The target is an ANTAR domain-containing protein from Eubacteriales: MERVLLVFENEGTGEKIRALLEQTGAARGILCRTAAQARVLAAQQGISVVICSYRFPDGSARELFYDLPRGSAMVLLARQDMQALWMEGGVFRLSPPITRRALLDTLRAALSAARRDTRPARSEEERALIARAKAVLMERRGIGEGEAHRLLQKRSMDEGRKLSDTARLLLEEAERRTQ

The starting binder is a nanobody: QVQLQESGGGLVQAGGSLRLSCAASGNTLRINETGWYRQAPGKERELVASIDGTGFIVYADSVKGRFTISRDNAKNTVYLQMNSLKPEDTAVYYCAAAAPPSPDIITIDPDEYQYWGQGTQVTVSS

Folding the sequences together gives this model.
Amino acid sequence: MERVLLVFENEGTGEKIRALLEQTGAARGILCRTAAQARVLAAQQGISVVICSYRFPDGSARELFYDLPRGSAMVLLARQDMQALWMEGGVFRLSPPITRRALLDTLRAALSAARRDTRPARSEEERALIARAKAVLMERRGIGEGEAHRLLQKRSMDEGRKLSDTARLLLEEAERRTQ
Amino acid sequence: QVQLQESGGGLVQAGGSLRLSCAASGNTLRINETGWYRQAPGKERELVASIDGTGFIVYADSVKGRFTISRDNAKNTVYLQMNSLKPEDTAVYYCAAAAPPSPDIITIDPDEYQYWGQGTQVTVSS
């Protein structure tokens, strides 16, 4: 049974979605309340599909999507006007009112589209690139890790790249400066 | 149009039990989901349990295994049996009902509930 992350600020919403997935055998839902939790669990457990709301206490679905491993898919449960905020391949959209069938069909499409990295070292390599890029920012700008993460994340979102790709570019830029 | 009346709250010692009732009256034909929510002082209202017309039941993780939701359609009443009560269960318990346009719609957010009761206090002492 495939594992999926459920990222909702409202725990009850996440619990209802998890219960539906369990009842139907469609997937095993793992609850998160924040984007930070989702990023950690996606990397640690190799989870490539997320069902989520648009807003979290620590950011948005757009920001989370670009933090996820390459090949990840997202089922976004949000109002129609929020759904038009950005268009990206790998994001599958549902707006309330949501039926059981629409949710399960959309999840099936997302699961089929997801391309998980089956090489565990790739996920570790991506985390290492991000950590190195943050360390460079911390040193060169005299900032803490949290602010370094936010800067890297903002660049990722502004340029339409995954966080690890943004990290790689930053490290390449930093190496050019020392040469 | 629809009125919800909670009953069965009160003071109970830790480890004890209570049974809450939510009686619906008025134009109840379109109600397709009933939920129990609770709110402790200084906290946001949170889901406890819900049941819909298909018999689909959800429990919050914090109450799973201790609380049981059930429905008596003849009486338009939904019950919450609360066993092994803990001080952390202390809250005002609210009954809520939704009348979605179609019975296969999932009521996933609290703001989709059109009707709310006045609440009943549950206090669990140590």
């Amino acid at each position: 049974m495939e594992r999926v992350l459920l990222v909702f600020e409202n725990e009850g919403t996440g619990e209802k979605i998890r219960a539906l997935l369990e009842q139907t055998g469609a997937a095993r839902g793992i609850l998160c309340r924040t984007a930070a939790q989702a990023r950690v669990l996606a990397a640690q457990q190799g989870i490539s599909v997320v069902i989520c709301s648009y807003r979290f206490p620590d950011g948005s679905a757009r920001e989370l999507f670009y933090d996820l491993p390459r090949g990840s898919a997202m089922v976004l449960l949000a109002r129609q006007d929020m759904q038009a905020l950005w268009m990206e391949g790998g994001v599958f959209r549902l707006s309330p009112p949501i039926t059981r069938r629409a949710l399960l069909d959309t999840l099936r499409a997302a699961l089929s589209a997801a391309r998980r990295d089956t090489r565990p070292a790739r996920s570790e390599e991506e985390r290492a690139l991000i950590a190195r890029a943050k360390a460079v920012l911390m040193e060169r700008r005299g900032i803490g890790e949290g602010e370094a993460h936010r800067l890297l994340q903002k660049r990722s979102m502004d340029e339409g790249r995954k966080l690890s790709d943004t990290a790689r570019l930053l490290l390449e830029e930093a190496e050019r400066r020392t040469q | 149009q629809v009125q919800l009346q909670e009953s069965g709250g009160g003071l109970v010692q830790a480890g004890g039990s209570l049974r809450l009732s939510c009686a619906a009256s008025g134009n109840t034909l379109r109600i397709n989901e009933t939920g129990w929510y609770r709110q402790a002082p200084g906290k946001e209202r949170e889901l406890v349990a819900s049941i819909d017309g298909t018999g689909f039941i959800v429990y919050a993780d914090s109450v799973k295994g201790r609380f049981t939701i059930s429905r008596d359609n003849a009486k338009n009443t939904v019950y919450l049996q609360m066993n092994s009560l803990k001080p952390e269960d202390t809250a005002v318990y609210y009954c809520a009902a939704a009348a979605p346009p179609s019975p296969d719609i999932i009521t996933i957010d609290p703001d989709e509930y059109q009707y709310w009761g006045q609440g009943t206090q549950v206090t669990v002492s140590s």

Numbering is sequential along each chain, not an antibody scheme. All structures here are computer models, and the effects on binding are predicted from them rather than measured.

The site spans the target's helix from Glu11 to Gln23 and its stretch from Pro97 to Arg100. The binder's CDR2 and framework lie against the helix, while CDR3 forms backbone hydrogen bonds with target Ile98 and Arg100. Each mutant is made from the best binder so far, the incumbent, and compared with it.

## Mutant 1: F56I/P110E

Binder Phe56 in CDR2 rests on target Ala19, Leu20 and Gln23, and Pro110 in CDR3 on target Asn10. The short version for F56I/P110E: worse predicted binding. Ile56 keeps only Gln23, and Glu110 finds no steady partner. Reduced coverage of the helix may explain the loss.

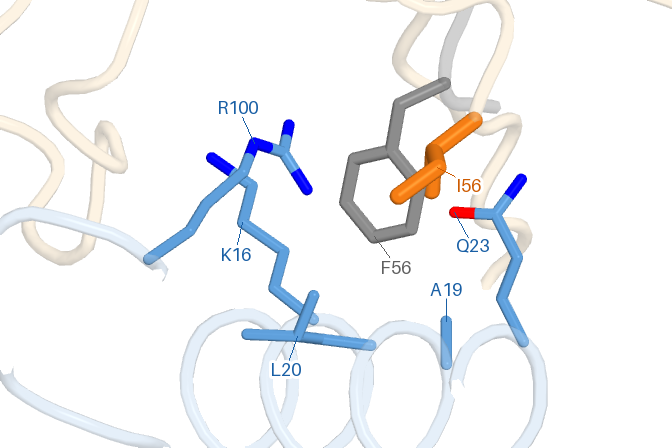
F56I, with the old side chain gray, the new one orange, and target Lys16, Ala19, Leu20, Gln23 and Arg100 blue. These views use one predicted model apiece and draw its polar contacts as dashes; the discussion ignores those that don't recur across predictions.

## Mutant 2: N32I/I106L

Binder Asn32 has no lasting contact, while Ile106 touches target Arg100 and bonds backbone to backbone with Ile98. The pair is annotated as affinity-reducing in the model. Leu106 adds target Leu20, Thr99 and Leu103, and Ile32 remains unengaged, so the contacts do not explain the decline.

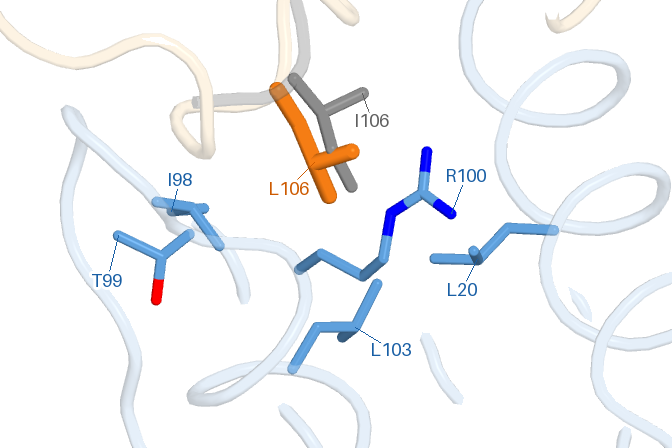
I106L among target Leu20, Ile98, Thr99, Arg100 and Leu103.

## Mutant 3: S50I/Y113R

Binder Ser50 grazes target Lys16, and binder Tyr113 hydrogen-bonds to it. The sequence containing S50I/Y113R is predicted to bind far more loosely. No reliable pose emerges, but added bulk and positive charge could both be unwelcome beside a lysine.

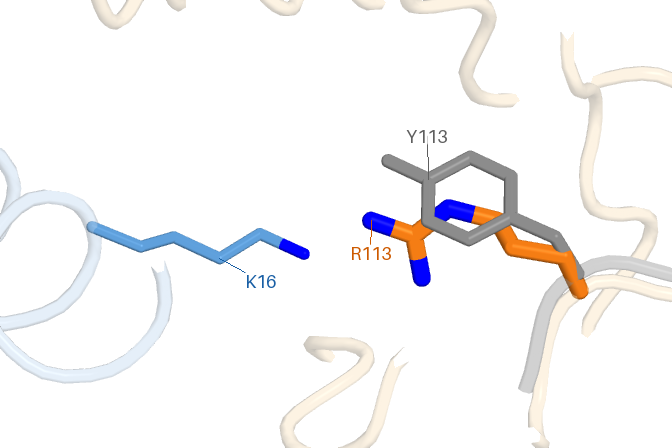
Y113R with target Lys16.

## Mutant 4: T54W/F56I/T107Q

Binder Thr54 has no steady partner, Phe56 covers the target helix, and Thr107 makes a backbone hydrogen bond to target Lys16. On this prediction, T54W/F56I/T107Q would make binding weaker. Gln107 keeps the bond and Trp54 reaches target Arg100, but binder Asp52 loses its salt bridge there. Binder Ile56 and Val58 both miss target Ala19, again suggesting poorer helix coverage.

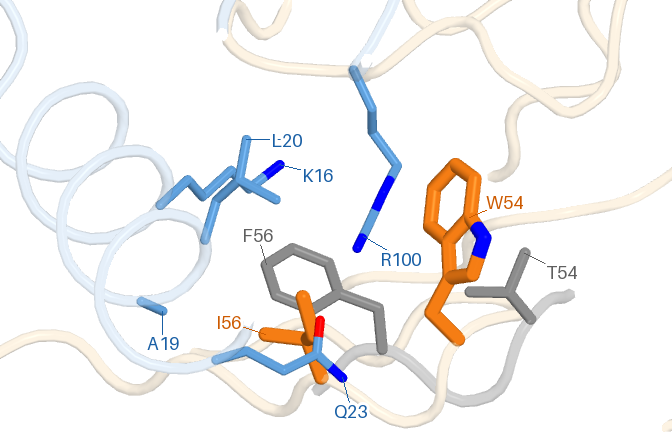
F56I and T54W with target Ala19, Leu20, Gln23 and Arg100.

## Mutant 5: F56L/D109Y

Binder Phe56 sits on target Ala19, Leu20 and Gln23, while Asp109 only brushes target Thr13. The F56L/D109Y variant is predicted to bind better and becomes the incumbent.

Leu56 preserves the phenylalanine's contacts, perhaps because leucine branches farther from the backbone than isoleucine. Tyr109 lies against target Thr13 and Pro96 and hydrogen-bonds to the backbone of Leu77, while binder Asp111 gains a salt bridge with target Arg79. The broader CDR3 footprint plausibly helps, though neither mutation is tested alone.

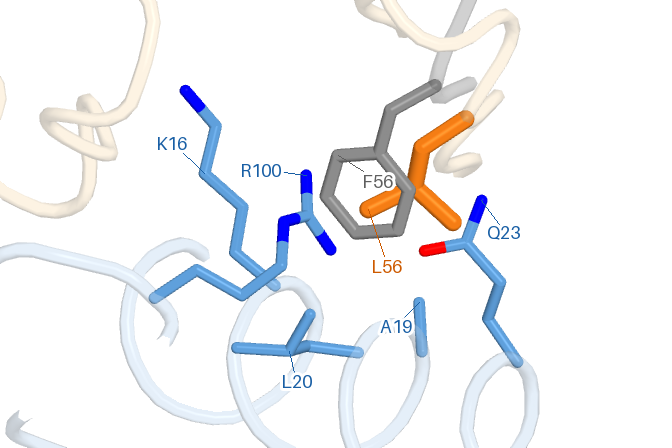
F56L with target Ala19, Leu20 and Gln23.

## Mutant 6: S50Y/Y109K

Binder Ser50 sits just within reach of target Lys16, and Tyr109 meets target Thr13, Leu77 and Pro96. In short, expect much worse binding from S50Y/Y109K. Tyr50 presses on Lys16, which loses its salt bridge to binder Glu33, while Lys109 merely skims Thr13. Crowding the target lysine and removing the ring's contacts may both cost.

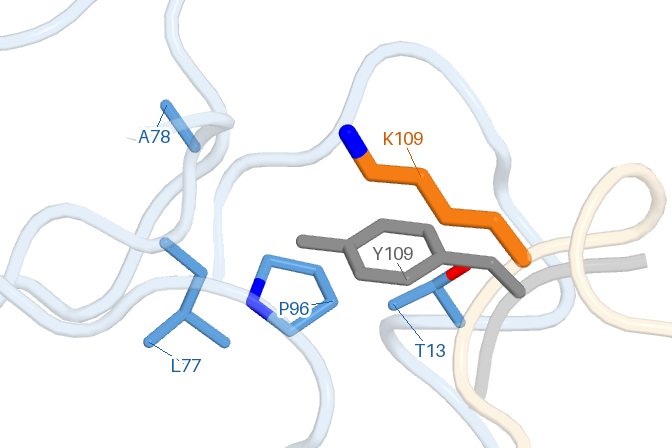
Y109K with target Thr13, Leu77, Ala78 and Pro96.

## Mutant 7: V58Y/D104N/Y109M

Binder Val58 touches target Glu15, Lys16 and Ala19; Asp104 meets target Thr99 and Arg100; Tyr109 spans target Thr13, Leu77 and Pro96. The computed annotation is strongly affinity-reducing. Tyr58 trades Ala19 for target Gly12, and binder Asp61 loses its backbone bond to Glu15. Asn104 keeps only the Arg100 backbone bond, and Met109 touches Leu77 and Pro96 without hydrogen bonding. Several small losses may be adding up.

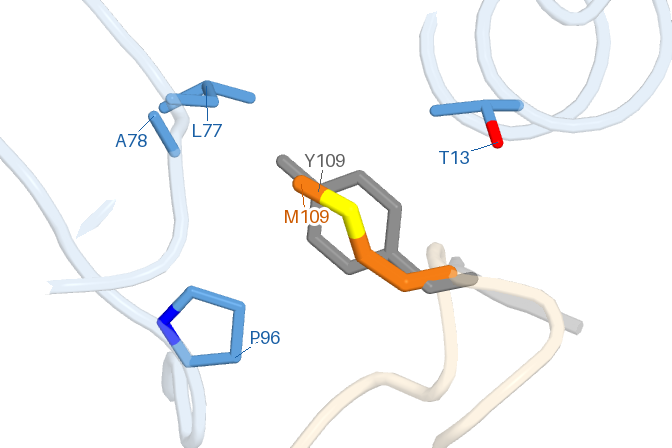
Y109M with target Thr13, Leu77 and Pro96.

## Mutant 8: I105F/D111T/Y113K

Binder Ile105, Asp111 and Tyr113 engage target Pro97, Arg79 and Lys16, respectively. The sequence containing I105F/D111T/Y113K binds far more loosely in the model. Phe105 spreads onto target Ile98 and Thr99, but Thr111 and Lys113 lack steady partners. Extra packing apparently cannot repay a lost salt bridge and hydrogen bond.

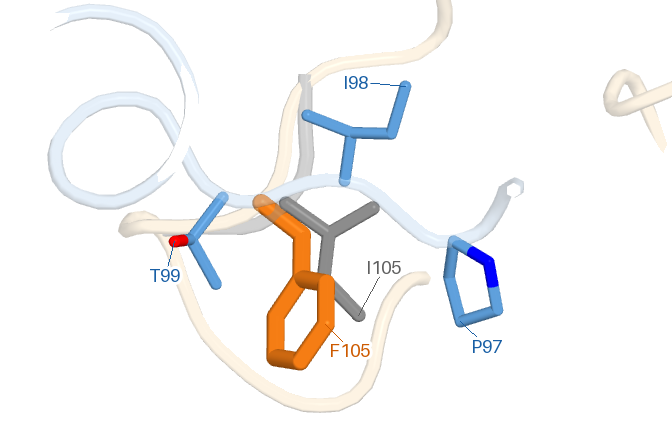
I105F beside target Pro97, Ile98 and Thr99.

## Mutant 9: L56Q/P110V

Binder Leu56 covers target Ala19, Leu20 and Gln23, and Pro110 lightly touches target Asn10. On this prediction, L56Q/P110V would make binding much weaker. The binder cannot be placed with confidence, so any reason is tentative: glutamine may be too polar for that largely hydrophobic patch.

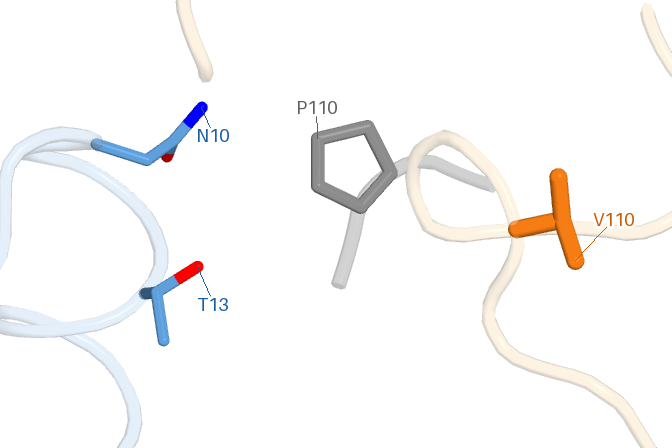
P110V laid onto the incumbent's pose, with target Asn10 and Thr13.

## Mutant 10: T107A/Y109N

Binder Thr107 bonds through its backbone to target Lys16, and Tyr109 contacts target Thr13, Leu77 and Pro96. The T107A/Y109N variant is predicted to bind about as well, and the incumbent stays. Ala107 keeps the bond, which needs no threonine side chain. Asn109 hydrogen-bonds to Thr13, possibly offsetting the loss of the ring and of binder Asp111's salt bridge.

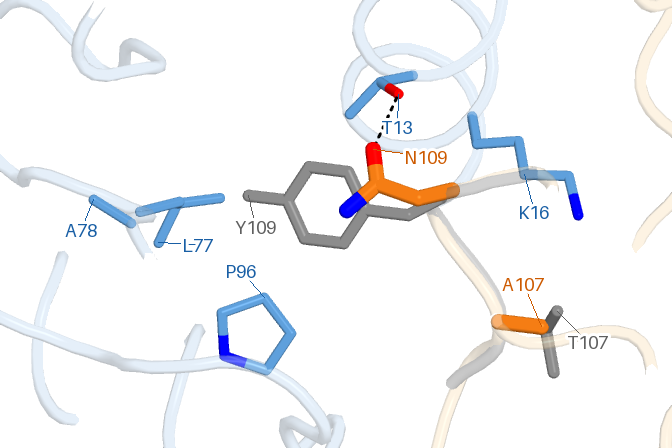
Y109N and T107A with target Thr13, Lys16, Leu77 and Pro96.

## Mutant 11: S50P/Y59F

Binder Ser50 and Tyr59 make glancing contact with target Lys16 and Glu15, respectively. The short version for S50P/Y59F: far worse predicted binding. Both contacts remain marginal, but binder Leu47 loses Lys16, and binder Leu56 loses target Leu20 and Gln23. Proline may distort the strand that positions CDR2.

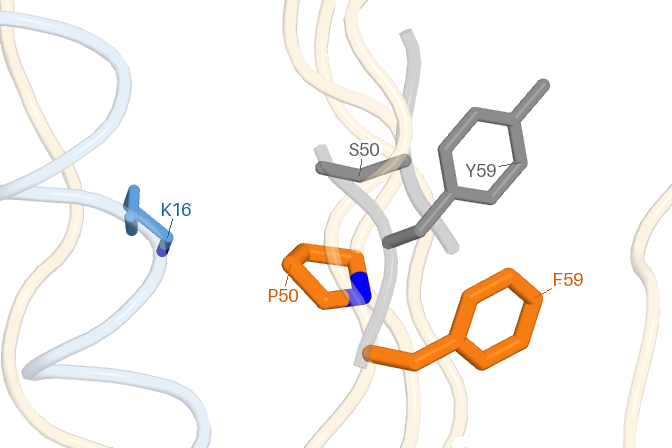
S50P and Y59F with target Lys16.

## Mutant 12: S50Y/V58Q

Binder Ser50 borders target Lys16, while Val58 lies across target Glu15, Lys16 and Ala19. The model marks S50Y/V58Q as sharply affinity-reducing. Tyr50 leans on Lys16, and Gln58 holds only Glu15, adding a hydrogen bond as binder Asp61 loses its own. CDR3 gains some contacts but sheds packing against target Ile98 and Thr99, suggesting a less favorable seating.

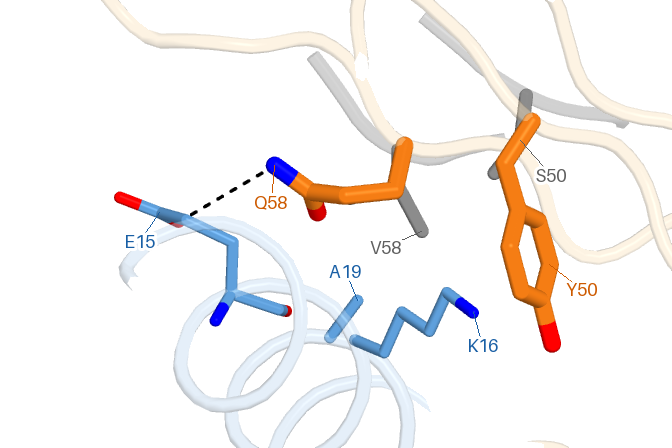
V58Q and S50Y with target Glu15, Lys16 and Ala19.

## Mutant 13: S50K/T54S

Binder Ser50 grazes target Lys16, and Thr54 skims target Gln23 and Arg100. The sequence containing S50K/T54S is expected to bind much more loosely. There is no dependable pose to inspect, but a long, positive side chain could both crowd and repel Lys16.

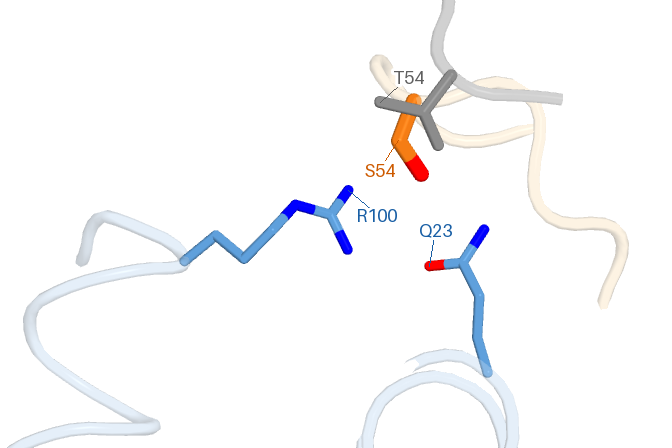
T54S laid onto the incumbent's pose, with target Gln23 and Arg100.

## Mutant 14: S50F/I105V/P110G

Binder Ile105 rests on target Pro97, while Ser50 and Pro110 just reach target Lys16 and Asn10. On this prediction, S50F/I105V/P110G would make binding far weaker. Val105 keeps Pro97 and adds a backbone bond to target Arg100, and Gly110 disengages. Phe50 meets Lys16 and binder Glu33 loses its salt bridge, as in mutant 6, again suggesting crowding.

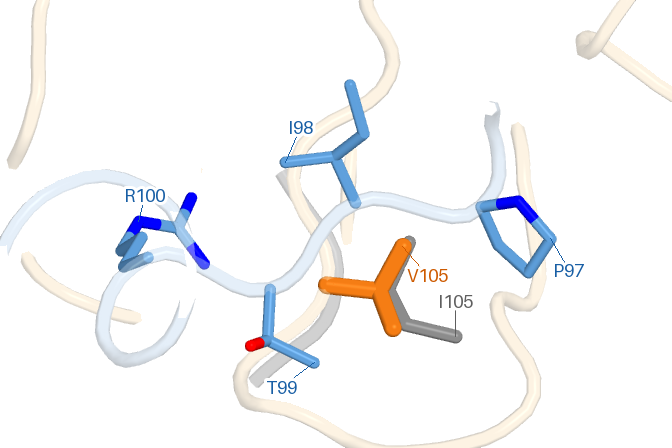
I105V with target Pro97, Ile98, Thr99 and Arg100.

## Mutant 15: T107D/I108M/Y109H

Binder Thr107 bonds to target Lys16, Ile108 sits against target Thr13 and Ile17, and Tyr109 reaches target Thr13, Leu77 and Pro96. The T107D/I108M/Y109H variant is predicted to bind far worse. Its placement is too uncertain for contacts to explain why.

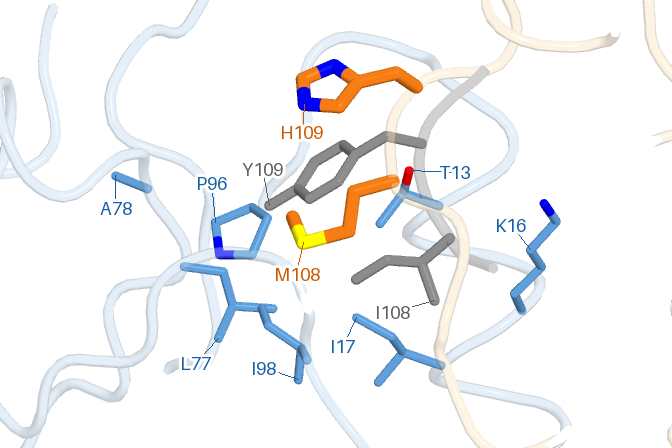
I108M and Y109H with target Thr13, Ile17, Leu77 and Pro96.

## Mutant 16: T54R/I106L/I108L

Binder Thr54 brushes target Gln23 and Arg100; Ile106 touches target Leu20, Ile98 and Arg100; Ile108 meets target Thr13 and Ile17. The short version for T54R/I106L/I108L: better predicted binding, and a new incumbent.

Leu106 nestles among target Leu20, Thr99, Arg100 and Leu103, keeping the Ile98 backbone bond. Leu108 retains only its backbone bond to Thr13, and Arg54 lies against Arg100 despite their like charges. Binder Tyr109 leaves target Leu77 and Pro96 for Arg79, which also gains a salt bridge from binder Glu112. The fuller packing at 106 and the new bridge may help, but no single mutation earns the credit: I106L made the same contacts in the unsuccessful mutant 2.

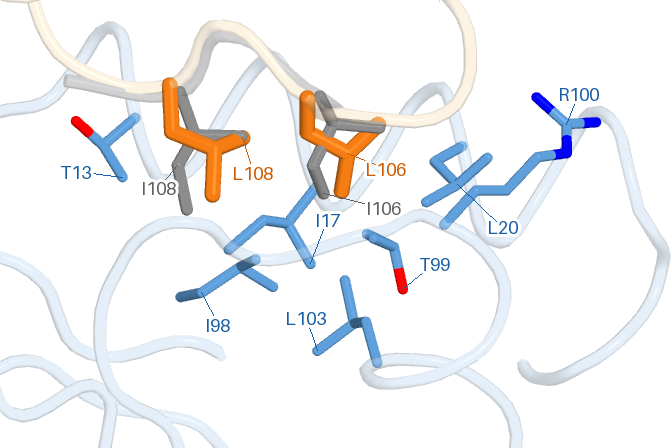
I106L and I108L with target Thr13, Ile17, Leu20, Ile98, Arg100 and Leu103.

## Mutant 17: E33R/Y109L

Binder Glu33 in CDR1 forms a salt bridge with target Lys16, and Tyr109 now rests on target Thr13 and Arg79. The predicted annotation for E33R/Y109L is strongly affinity-reducing. No trustworthy pose results, though reversing the charge facing Lys16 is a plausible cause.

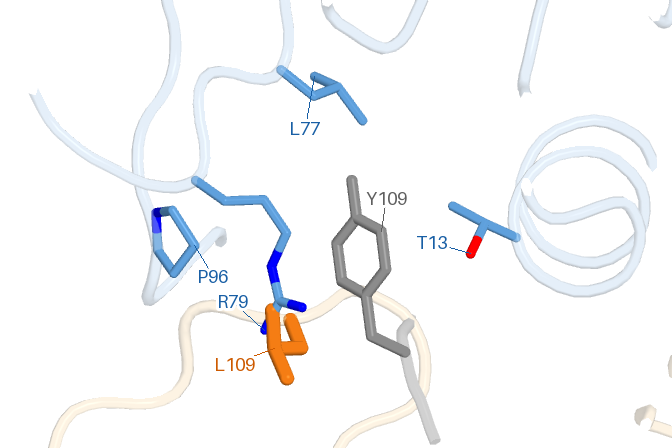
Y109L laid onto the incumbent's pose, with target Thr13, Leu77, Arg79 and Pro96.

## Mutant 18: L56V/L108Y

Binder Leu56 covers target Ala19, Leu20 and Gln23, and Leu108 bonds through its backbone to target Thr13. The sequence containing L56V/L108Y is predicted to bind far more loosely. Tyr108 gains packing against target Thr13, Ile17, Leu77 and Ile98, yet Val56 scarcely reaches Gln23. Binder Val58 and Leu106 also lose target Ala19 and Leu103, respectively. Valine may be too short, or the tyrosine may displace its neighbors.

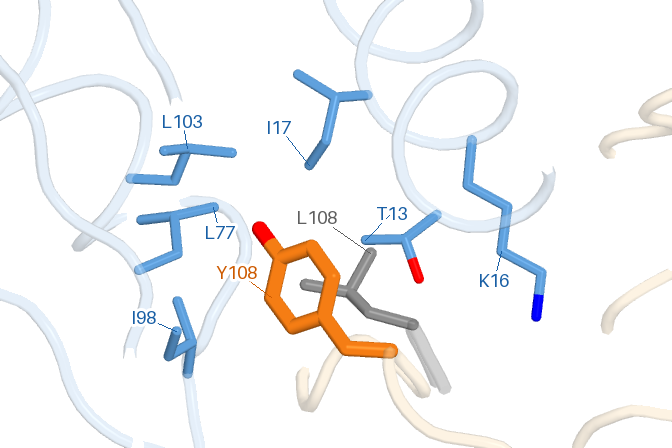
L108Y with target Thr13, Ile17, Leu77 and Ile98.

## What the target wants

The best design is mutant 16, which carries T54R/F56L/I106L/I108L/D109Y and is predicted to bind far better than the start: QVQLQESGGGLVQAGGSLRLSCAASGNTLRINETGWYRQAPGKERELVASIDGRGLIVYADSVKGRFTISRDNAKNTVYLQMNSLKPEDTAVYYCAAAAPPSPDILTLYPDEYQYWGQGTQVTVSS

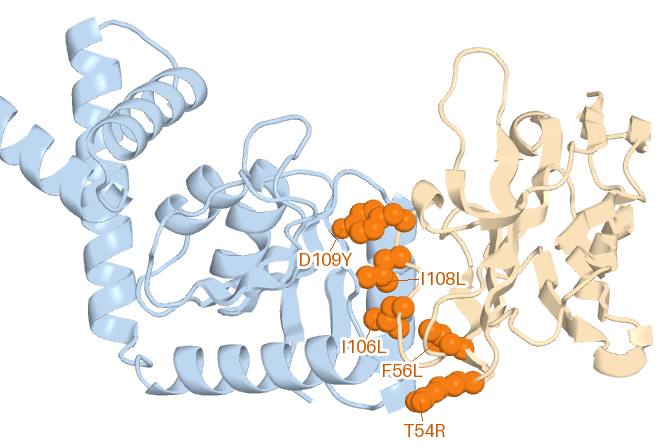
The final complex, with the target pale blue, the binder pale orange, and side chains that differ from the start as orange spheres.

Every mutant combines mutations, so preferences at single positions are inferences. Around target Lys16, the predictions favor a binder with acidic Glu33, hydrogen bonds from Tyr113 and the backbone at 107, and a small serine at 50. Farther along the helix, they favor hydrophobic Leu56 and Val58 covering target Ala19.

In CDR3, they favor backbone bonds from binder 104 and 106 to target Arg100 and Ile98, with aliphatic side chains at 105, 106 and 108. Binder Tyr109 and the acidic Asp111 and Glu112 suit the surface around target Arg79, although asparagine at 109 is tolerated alongside T107A.

The predictions disfavor bulk or proline at binder position 50, beta-branched or polar residues at 56, tyrosine or glutamine at 58, and positive charge at 33, 50 or 113. Extra contacts in one place seldom pay when the binder's modelled hold on the target helix suffers.